Scientist: The target is a FlgN family protein from Thermanaerovibrio. Where does this minibinder sit on it?

Target: MRADPDALKSRVEGLIDQEMAIYSALGGLIDREAQCVSDRDMEGLMEVLKEKQSYISRQEELLDLWREVAVSLGVSGGRESSAFWAAISSKVGERGFNDLVLKVNQVRQMAASLLDREREVQGELESHLSELRAKLIQMRNGRQVIRGYGG

Starting binder: MSERARRLYRRAEEALRDPRVSGARRRAIIYILIMLLYMEEYGVLDIPDDVYRDILRFLDEGEMTDEAVLLRLASRVFRRIARRRRRR

Structure prediction before any mutation:
């Protein structure tokens, strides 16, 4: 039985801290993505997407580490389940869990903020796509080009 | 628009209409559409065989390497677009 409460608390804190660092970096990249879309800077956008890929890969690695914690606790659900956090609370005690709650709330707030900012960028991209489609239609009307796609 | 670009455009639009498509996959499909429209605007016609196959597979299957495929298309397309802008 590997149930050292201090080691478990430190491990969970470390995972949360790594996730917060990833979310902070992604927030900066989302801001750069929005700026690139606004400026029509597709070369800059390519660099942002490359960097986002790197952080997404790191997030996937963190998910594996969270699964290892779930296995060590005997819980079938992941960090998003109430059973997982109940097991954490049981092992680290009330004081240990209270220390974690502040970090958990911070990570959840960062994730919610990222989702909102991603939605804003998505809207800007869809607006830009609509603009480009309209331009293509105007070009078609002037050239009488037959298209096989449903435009 | 070349035959390959036209086929990718049609497949991307079909993929985008699937209500199950969300998040990163939706974003990537929109980027593909935007790049294809820029190719039309700037007269960039070629899509290398490997890029074409990978994008078509991505649009049909949605594999875990989606952003890597997108980055390869973006790199080739935008370098060509930047070169054409300088020629003015």
């Amino acid at each position: 039985m590997r149930a050292d409460p201090d080691a478990l608390k430190s491990r969970v804190e470390g995972l949360i801290d790594q996730e917060m660092a990833i979310y902070s970096a992604l927030g900066g990249l989302i801001d750069r993505e929005a700026q690139c879309v606004s400026d029509r800077d597709m070369e800059g956008l390519m660099e942002v997407l490359k960097e986002k890929q790197s952080y997404i890969s790191r997030q996937e690695e963190l998910l594996d580490l969270w699964r290892e914690v779930a296995v060590s606790l005997g819980v079938s659900g992941g960090r998003e389940s109430s059973a997982f956090w109940a097991a954490i609370s049981s092992k680290v005690g009330e004081r240990g869990f209270n220390d974690l709650v502040l970090k958990v709330n911070q990570v959840r707030q960062m994730a919610a903020s990222l989702l909102d900012r991603e939605r804003e960028v998505q809207g800007e991209l869809e607006s830009h796509l609509s603009e480009l489609r309209a331009k293509l239609i105007q070009m078609r009307n002037g050239r009488q080009v037959i298209r096989g796609y449903g435009g | 628009m070349s035959e390959r670009a036209r086929r990718l455009y049609r497949r991307a639009e079909e993929a985008l209409r699937d209500p199950r498509v969300s998040g990163a996959r939706r974003r990537a499909i929109i980027y593909i559409l935007i790049m294809l429209l820029y190719m039309e605007e700037y007269g960039v016609l070629d899509i290398p065989d490997d890029v074409y196959r990978d994008i078509l597979r991505f649009l049909d299957e949605g594999e875990m390497t989606d952003e890597a495929v997108l980055l390869r298309l973006a790199s080739r397309v935008f370098r060509r677009i930047a070169r054409r802008r300088r020629r003015r």

Colleague: On a mostly helical site, where hydrophobic residues such as Met42, Leu125 and Leu132 are bordered by charged ones. The binder's second helix makes most of the contacts. All structures and binding outcomes here are computed predictions, not measurements.

Scientist: Call the best binder so far the reference. Binder Phe78, in the fourth helix, rests on target Met42. How does valine in place of Phe78 change binding?

Colleague: It boosts predicted binding, so this mutant becomes the reference. Valine touches target Met42 and Glu43, while binder Met35 reaches Met42 and binder Glu41 pairs with target Arg40. The smaller side chain may let the helices settle closer.

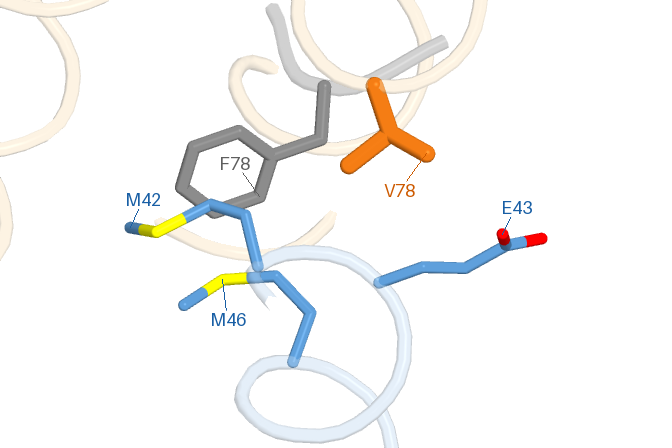
Valine in place of Phe78 beside target Met42, Glu43 and Met46, with the old side chain gray, the new orange and the target's residues blue. Only one of the repeated predictions is pictured each time, with dashes for its possible hydrogen bonds; the description keeps to bonds found in a majority of the models.

Scientist: Take glutamine in place of Ala24, threonine in place of Ile30 and aspartate in place of Met64. Only Ile30 has steady contacts, with target Leu125, Glu126 and Leu129. What happens to affinity?

Colleague: Predicted affinity increases, and all three carry forward. Thr30 keeps Leu125 and hydrogen-bonds to target Gln122, plausibly suiting this partly polar spot. Gln24 grazes target Ile56 and Asp64 has no steady partner, but no substitution can claim the gain alone.

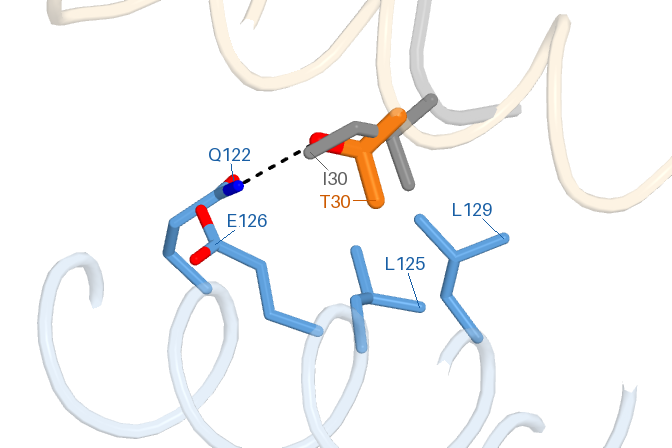
Threonine in place of Ile30, with target Gln122, Leu125, Glu126 and Leu129.

Scientist: Consider glutamate in place of Arg26, phenylalanine in place of Leu37, and leucine in place of both Ala74 and Ala82. Arg26 pairs with target Glu126, Leu37 meets Leu132, Arg133 and Leu136, Ala74 touches Met46, and Ala82 grazes Glu43. Would this bind less well?

Colleague: Yes, far less well in the prediction, so the reference stays. No reliable bound arrangement emerges. Charge repulsion from Glu126 or crowding by the larger side chains could be responsible.

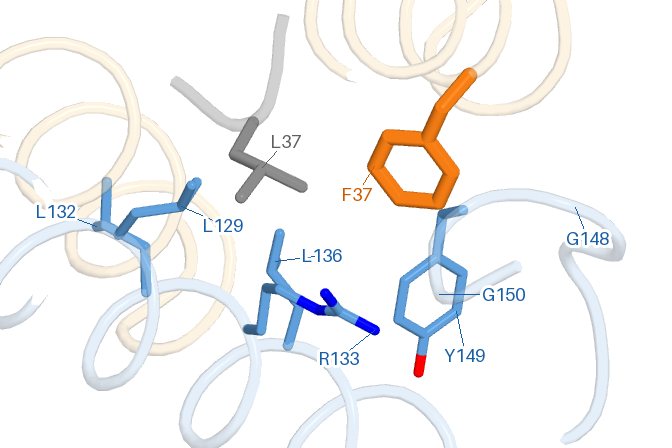
Phenylalanine in place of Leu37, overlaid on the reference pose near target Leu129, Leu132, Arg133 and Leu136.

Scientist: What about alanine in place of Glu13, lysine in place of Arg17 and aspartate in place of Glu40? Glu13 forms a salt bridge with target Arg133, Arg17 has no steady partner, and Glu40 leans on Leu136.

Colleague: Predicted binding stays much as it is, and so does the reference. Ala13 and Asp40 only brush those partners, and Lys17 still has none, suggesting these contacts add little.

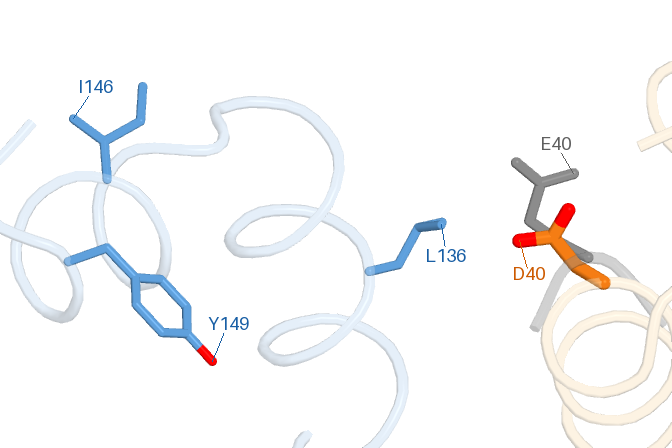
Aspartate in place of Glu40, with target Leu136, Ile146 and Tyr149.

Scientist: Binder Arg27 bridges to target Glu33 and Glu118 and hydrogen-bonds to Gln122. Tyr31 bonds to Glu33 amid target leucines, and Glu41 pairs with Lys135. How does affinity respond to tyrosine in place of Arg27, methionine in place of Tyr31 and valine in place of Glu41?

Colleague: Computed affinity decreases, so none is kept. Tyr27 hydrogen-bonds to Glu33 but cannot form salt bridges. Met31 retains target Leu45 and Leu125 without the hydrogen bond, and Val41 shifts to Leu136. The lost polar pairings probably cost more than the new packing returns.

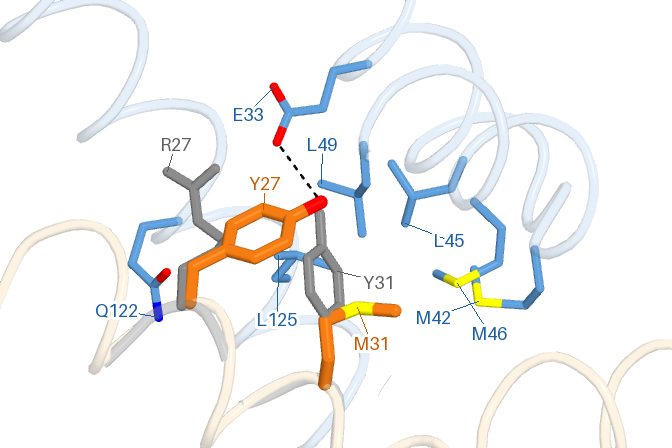
Tyrosine in place of Arg27 and methionine in place of Tyr31, with target Glu33, Leu45, Leu49, Gln122 and Leu125.

Scientist: Take alanine in place of Arg27, valine in place of Ile34, isoleucine in place of Tyr38 and phenylalanine in place of Val78. Arg27 holds those glutamates, Ile34 nestles among target leucines, Tyr38 bonds to His128, and both Tyr38 and Val78 touch Met42. Would binding be weaker?

Colleague: Yes, it is modelled as much weaker, and the reference stands. The binder shifts, Ala27 and Ile38 make only glancing contact, Val34 loses Leu125 and His128, and Phe78 has no steady partner. Trimming several central side chains together probably undermines the fit.

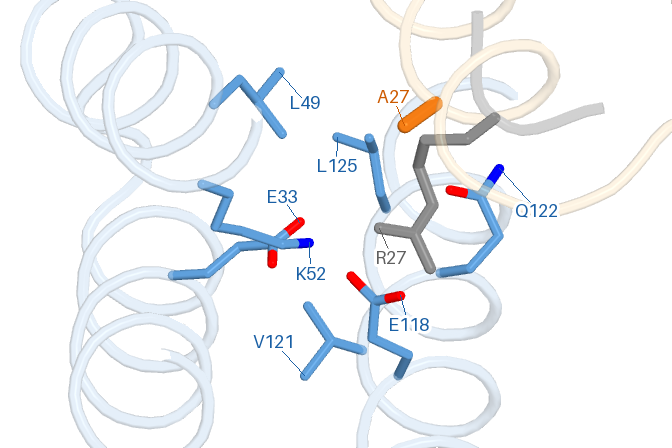
Alanine in place of Arg27, with target Glu33, Glu118, Gln122 and Leu125.

Scientist: How does binding change with arginine in place of Tyr9, proline in place of Tyr38, histidine in place of Glu40 and methionine in place of Leu71? The originals touch, respectively, target Arg133; Met42, His128 and Leu132; Leu136; and Leu49 and Lys50.

Colleague: Predicted binding erodes sharply, with no trustworthy pose, so these are dropped. Proline is a suspect, since it disrupts helices and removes the tyrosine's contacts, but it isn't tested alone.

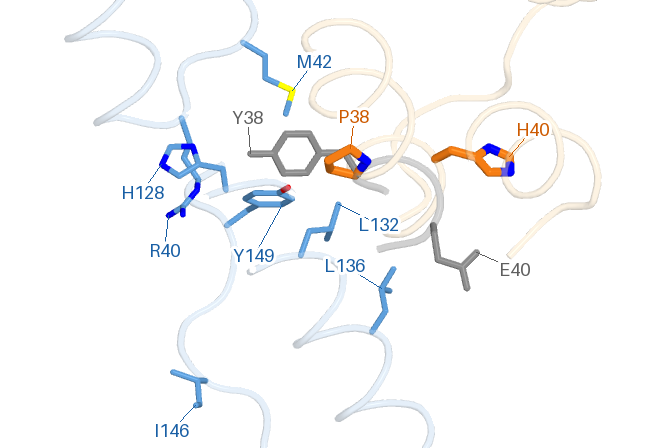
Proline in place of Tyr38 and histidine in place of Glu40, with target Met42, His128, Leu132 and Leu136.

Scientist: What does glycine in place of Arg27, the partner of target Glu33 and Glu118, do to affinity by itself?

Colleague: Predicted affinity falls, and the reference keeps arginine. Glycine manages only a backbone hydrogen bond to Gln122, and binder Tyr31 loses Glu33 and Leu125. Arginine seems both to satisfy the acidic patch and to support its neighbor, though glycine may also loosen the helix.

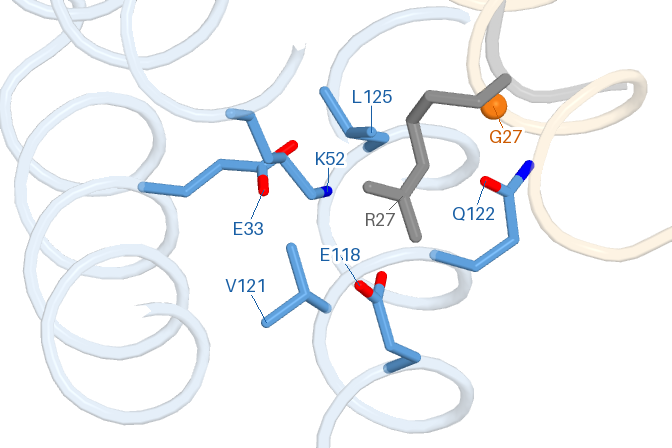
Glycine in place of Arg27, with target Glu33, Glu118, Gln122 and Leu125.

Scientist: Binder Glu67, in a loop, grazes target Gln53, Ala74 touches Met46, and Val78 meets Met42 and Glu43. Would leucine in place of Glu67, glycine in place of Ala74 and phenylalanine in place of Val78 weaken binding?

Colleague: No, it is expected to bind about as well, leaving the reference unchanged. Leu67's backbone bonds to Gln53, Gly74 almost loses Met46, and Phe78 covers Met42 and Met46. The ring may fill space glycine vacates, so its cost seems to depend on context.

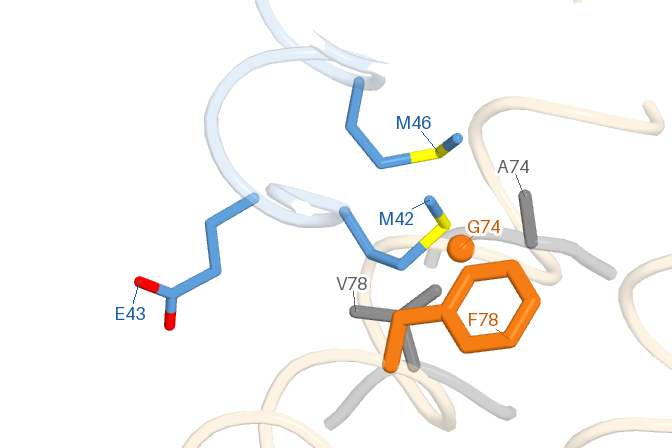
Phenylalanine in place of Val78 and glycine in place of Ala74, with target Met42, Glu43 and Met46.

Scientist: Binder Leu71 lies against target Leu49 and Lys50. How does tyrosine in place of Leu71 change binding?

Colleague: It leaves predicted binding as is, and isn't adopted. The ring moves onto target Met46, apparently exchanging one contact patch for another.

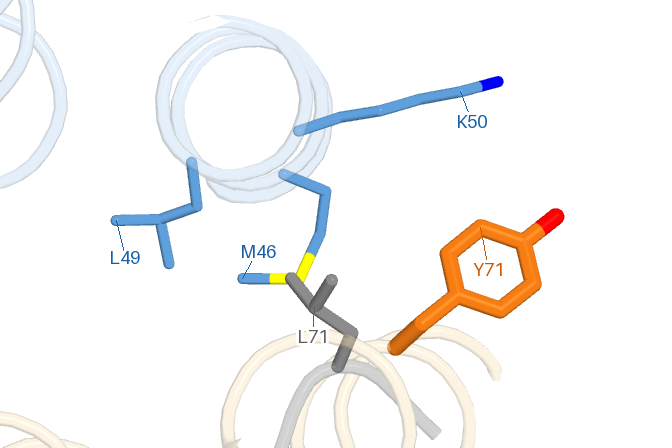
Tyrosine in place of Leu71, with target Met46, Leu49 and Lys50.

Scientist: And the effect on affinity of leucine in place of Glu41, which pairs with target Lys135?

Colleague: None is discernible in the prediction, so glutamate stays. Leucine reaches target Leu136 and Met139, and that hydrophobic contact may offset the lost salt bridge.

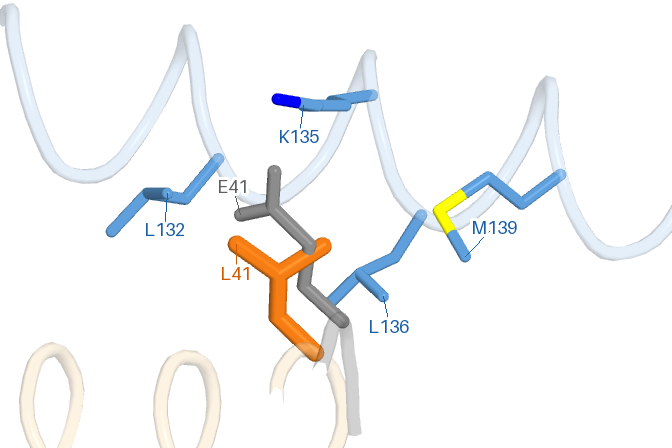
Leucine in place of Glu41, with target Lys135, Leu136 and Met139.

Scientist: Binder Arg6, in the first helix, just brushes target Arg147 and Gly148. Would methionine in place of Arg6 bind less well?

Colleague: No, about as well by computation, so the reference holds. Methionine finds no steady partner, and there was probably little to lose.

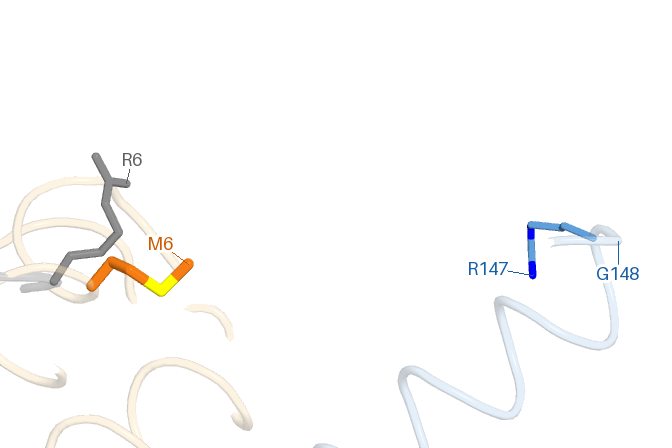
Methionine in place of Arg6, with target Arg147 and Gly148.

Scientist: How does glutamine in place of Glu13, the salt-bridge partner of target Arg133, change binding?

Colleague: Modelled binding holds level, and glutamate stays. Glutamine hardly reaches Arg133. As with alanine here, the bridge looks dispensable, perhaps because water competes for it.

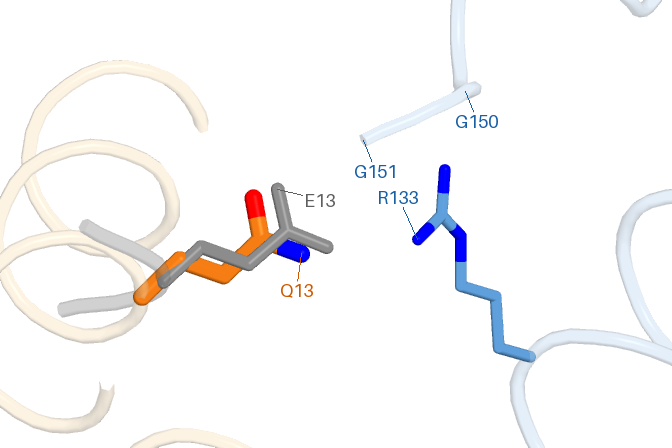
Glutamine in place of Glu13, with target Arg133, Gly150 and Gly151.

Scientist: Binder Tyr9 hydrogen-bonds to that same Arg133. What does glutamate in place of Tyr9 do to affinity?

Colleague: Nothing discernible in the prediction, so it isn't kept. Glutamate only skims target Arg133 and Arg140, again suggesting that the first helix's contacts matter little.

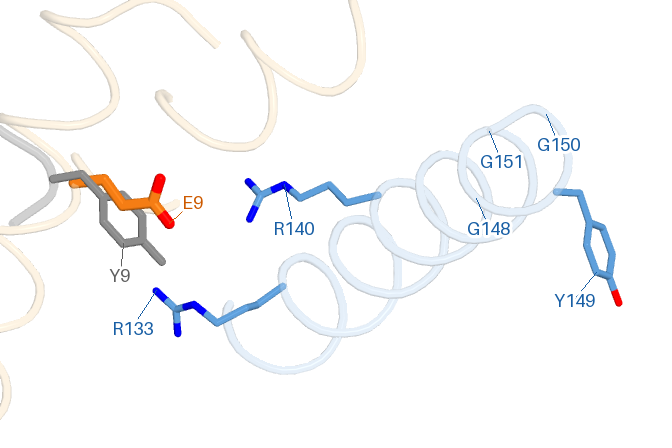
Glutamate in place of Tyr9, with target Arg133, Arg140 and Tyr149.

Scientist: Binder Leu33 rests on target Leu129. Would glutamate in place of Leu33 weaken binding?

Colleague: No, predicted binding is similar, and the reference remains. Glutamate still touches Leu129 and adds a salt bridge to target Arg133, which may merely repay the cost of partly burying a charge.

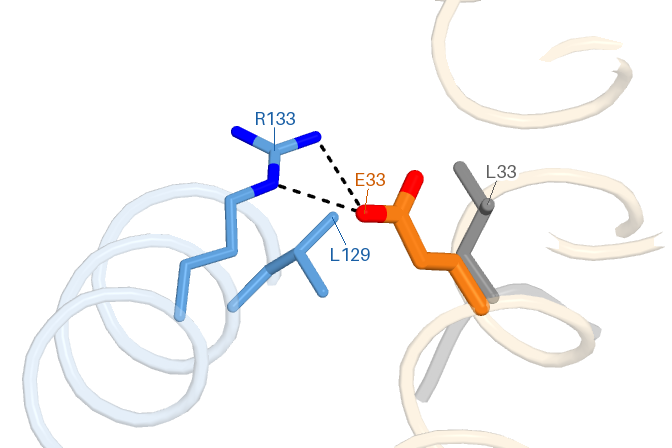
Glutamate in place of Leu33, with target Leu129 and Arg133.

Scientist: Take glutamate in place of Arg7, leucine in place of Glu67, tyrosine in place of Leu71 and alanine in place of Val78. Arg7 has no steady partner, Glu67 grazes target Gln53, Leu71 meets Leu49 and Lys50, and Val78 meets Met42 and Glu43. How does binding change?

Colleague: They boost predicted binding, and all carry forward. Leu67 takes over Leu49, while Tyr71 lies against Met46 and Lys50 and hydrogen-bonds to the Lys50 backbone. Ala78 touches only lightly, Glu7 has no steady partner, and binder Arg85 gains a bond to the backbone of target Asp39. Tyr71 alone was neutral, so the substitutions may cooperate to reseat the fourth helix.

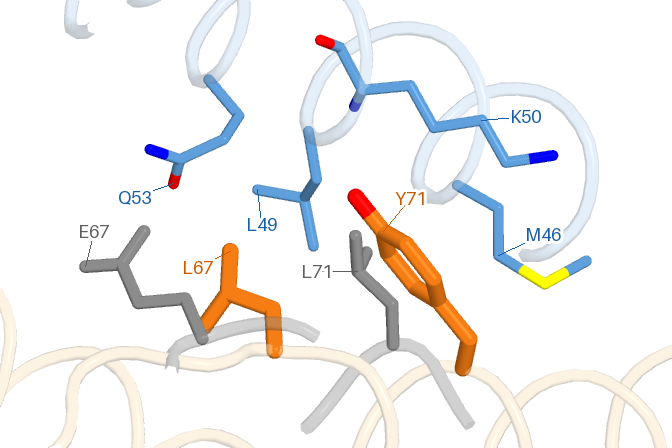
Tyrosine in place of Leu71 and leucine in place of Glu67, with target Met46, Leu49, Lys50 and Gln53.

Scientist: Which design comes out best overall?

Colleague: That last mutant, with a confidently modelled interface and far better predicted binding than the start.

Final binder: MSERARELYRRAEEALRDPRVSGQRRRAITYILIMLLYMEEYGVLDIPDDVYRDILRFLDEGEDTDLAVLYRLASRVARRIARRRRRR

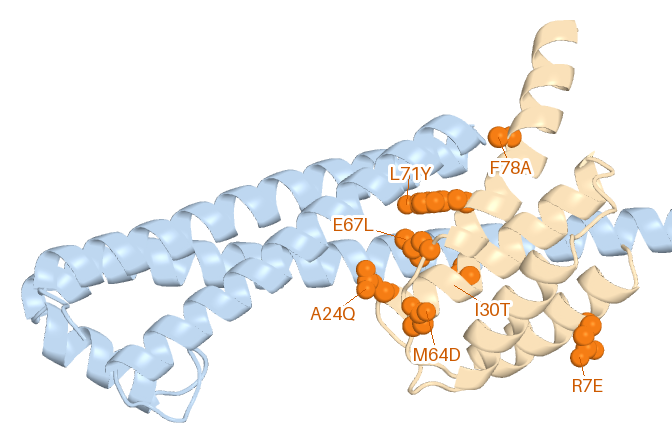
The final complex, with the target pale blue, the binder pale orange and side chains that differ from the start as orange spheres.

Scientist: So what does this target want from a binder?

Colleague: The predictions favor arginine at binder position 27, facing target Glu33 and Glu118. Along the same helix, they favor hydrophobic Ile34 and Leu37 against the target's leucines, and Tyr31 and Tyr38, which combine packing with hydrogen bonds, although these four only change in combinations. Threonine suits position 30, beside target Gln122. Around the fourth helix, the favored set is Leu67, Tyr71 and a small residue at 78, while positions 6, 9, 13, 33 and 41 look tolerant. The predictions argue against removing Arg27 and, less certainly, against trimming the central side chains, putting proline in the second helix, or combining added bulk with an acidic residue facing target Glu126.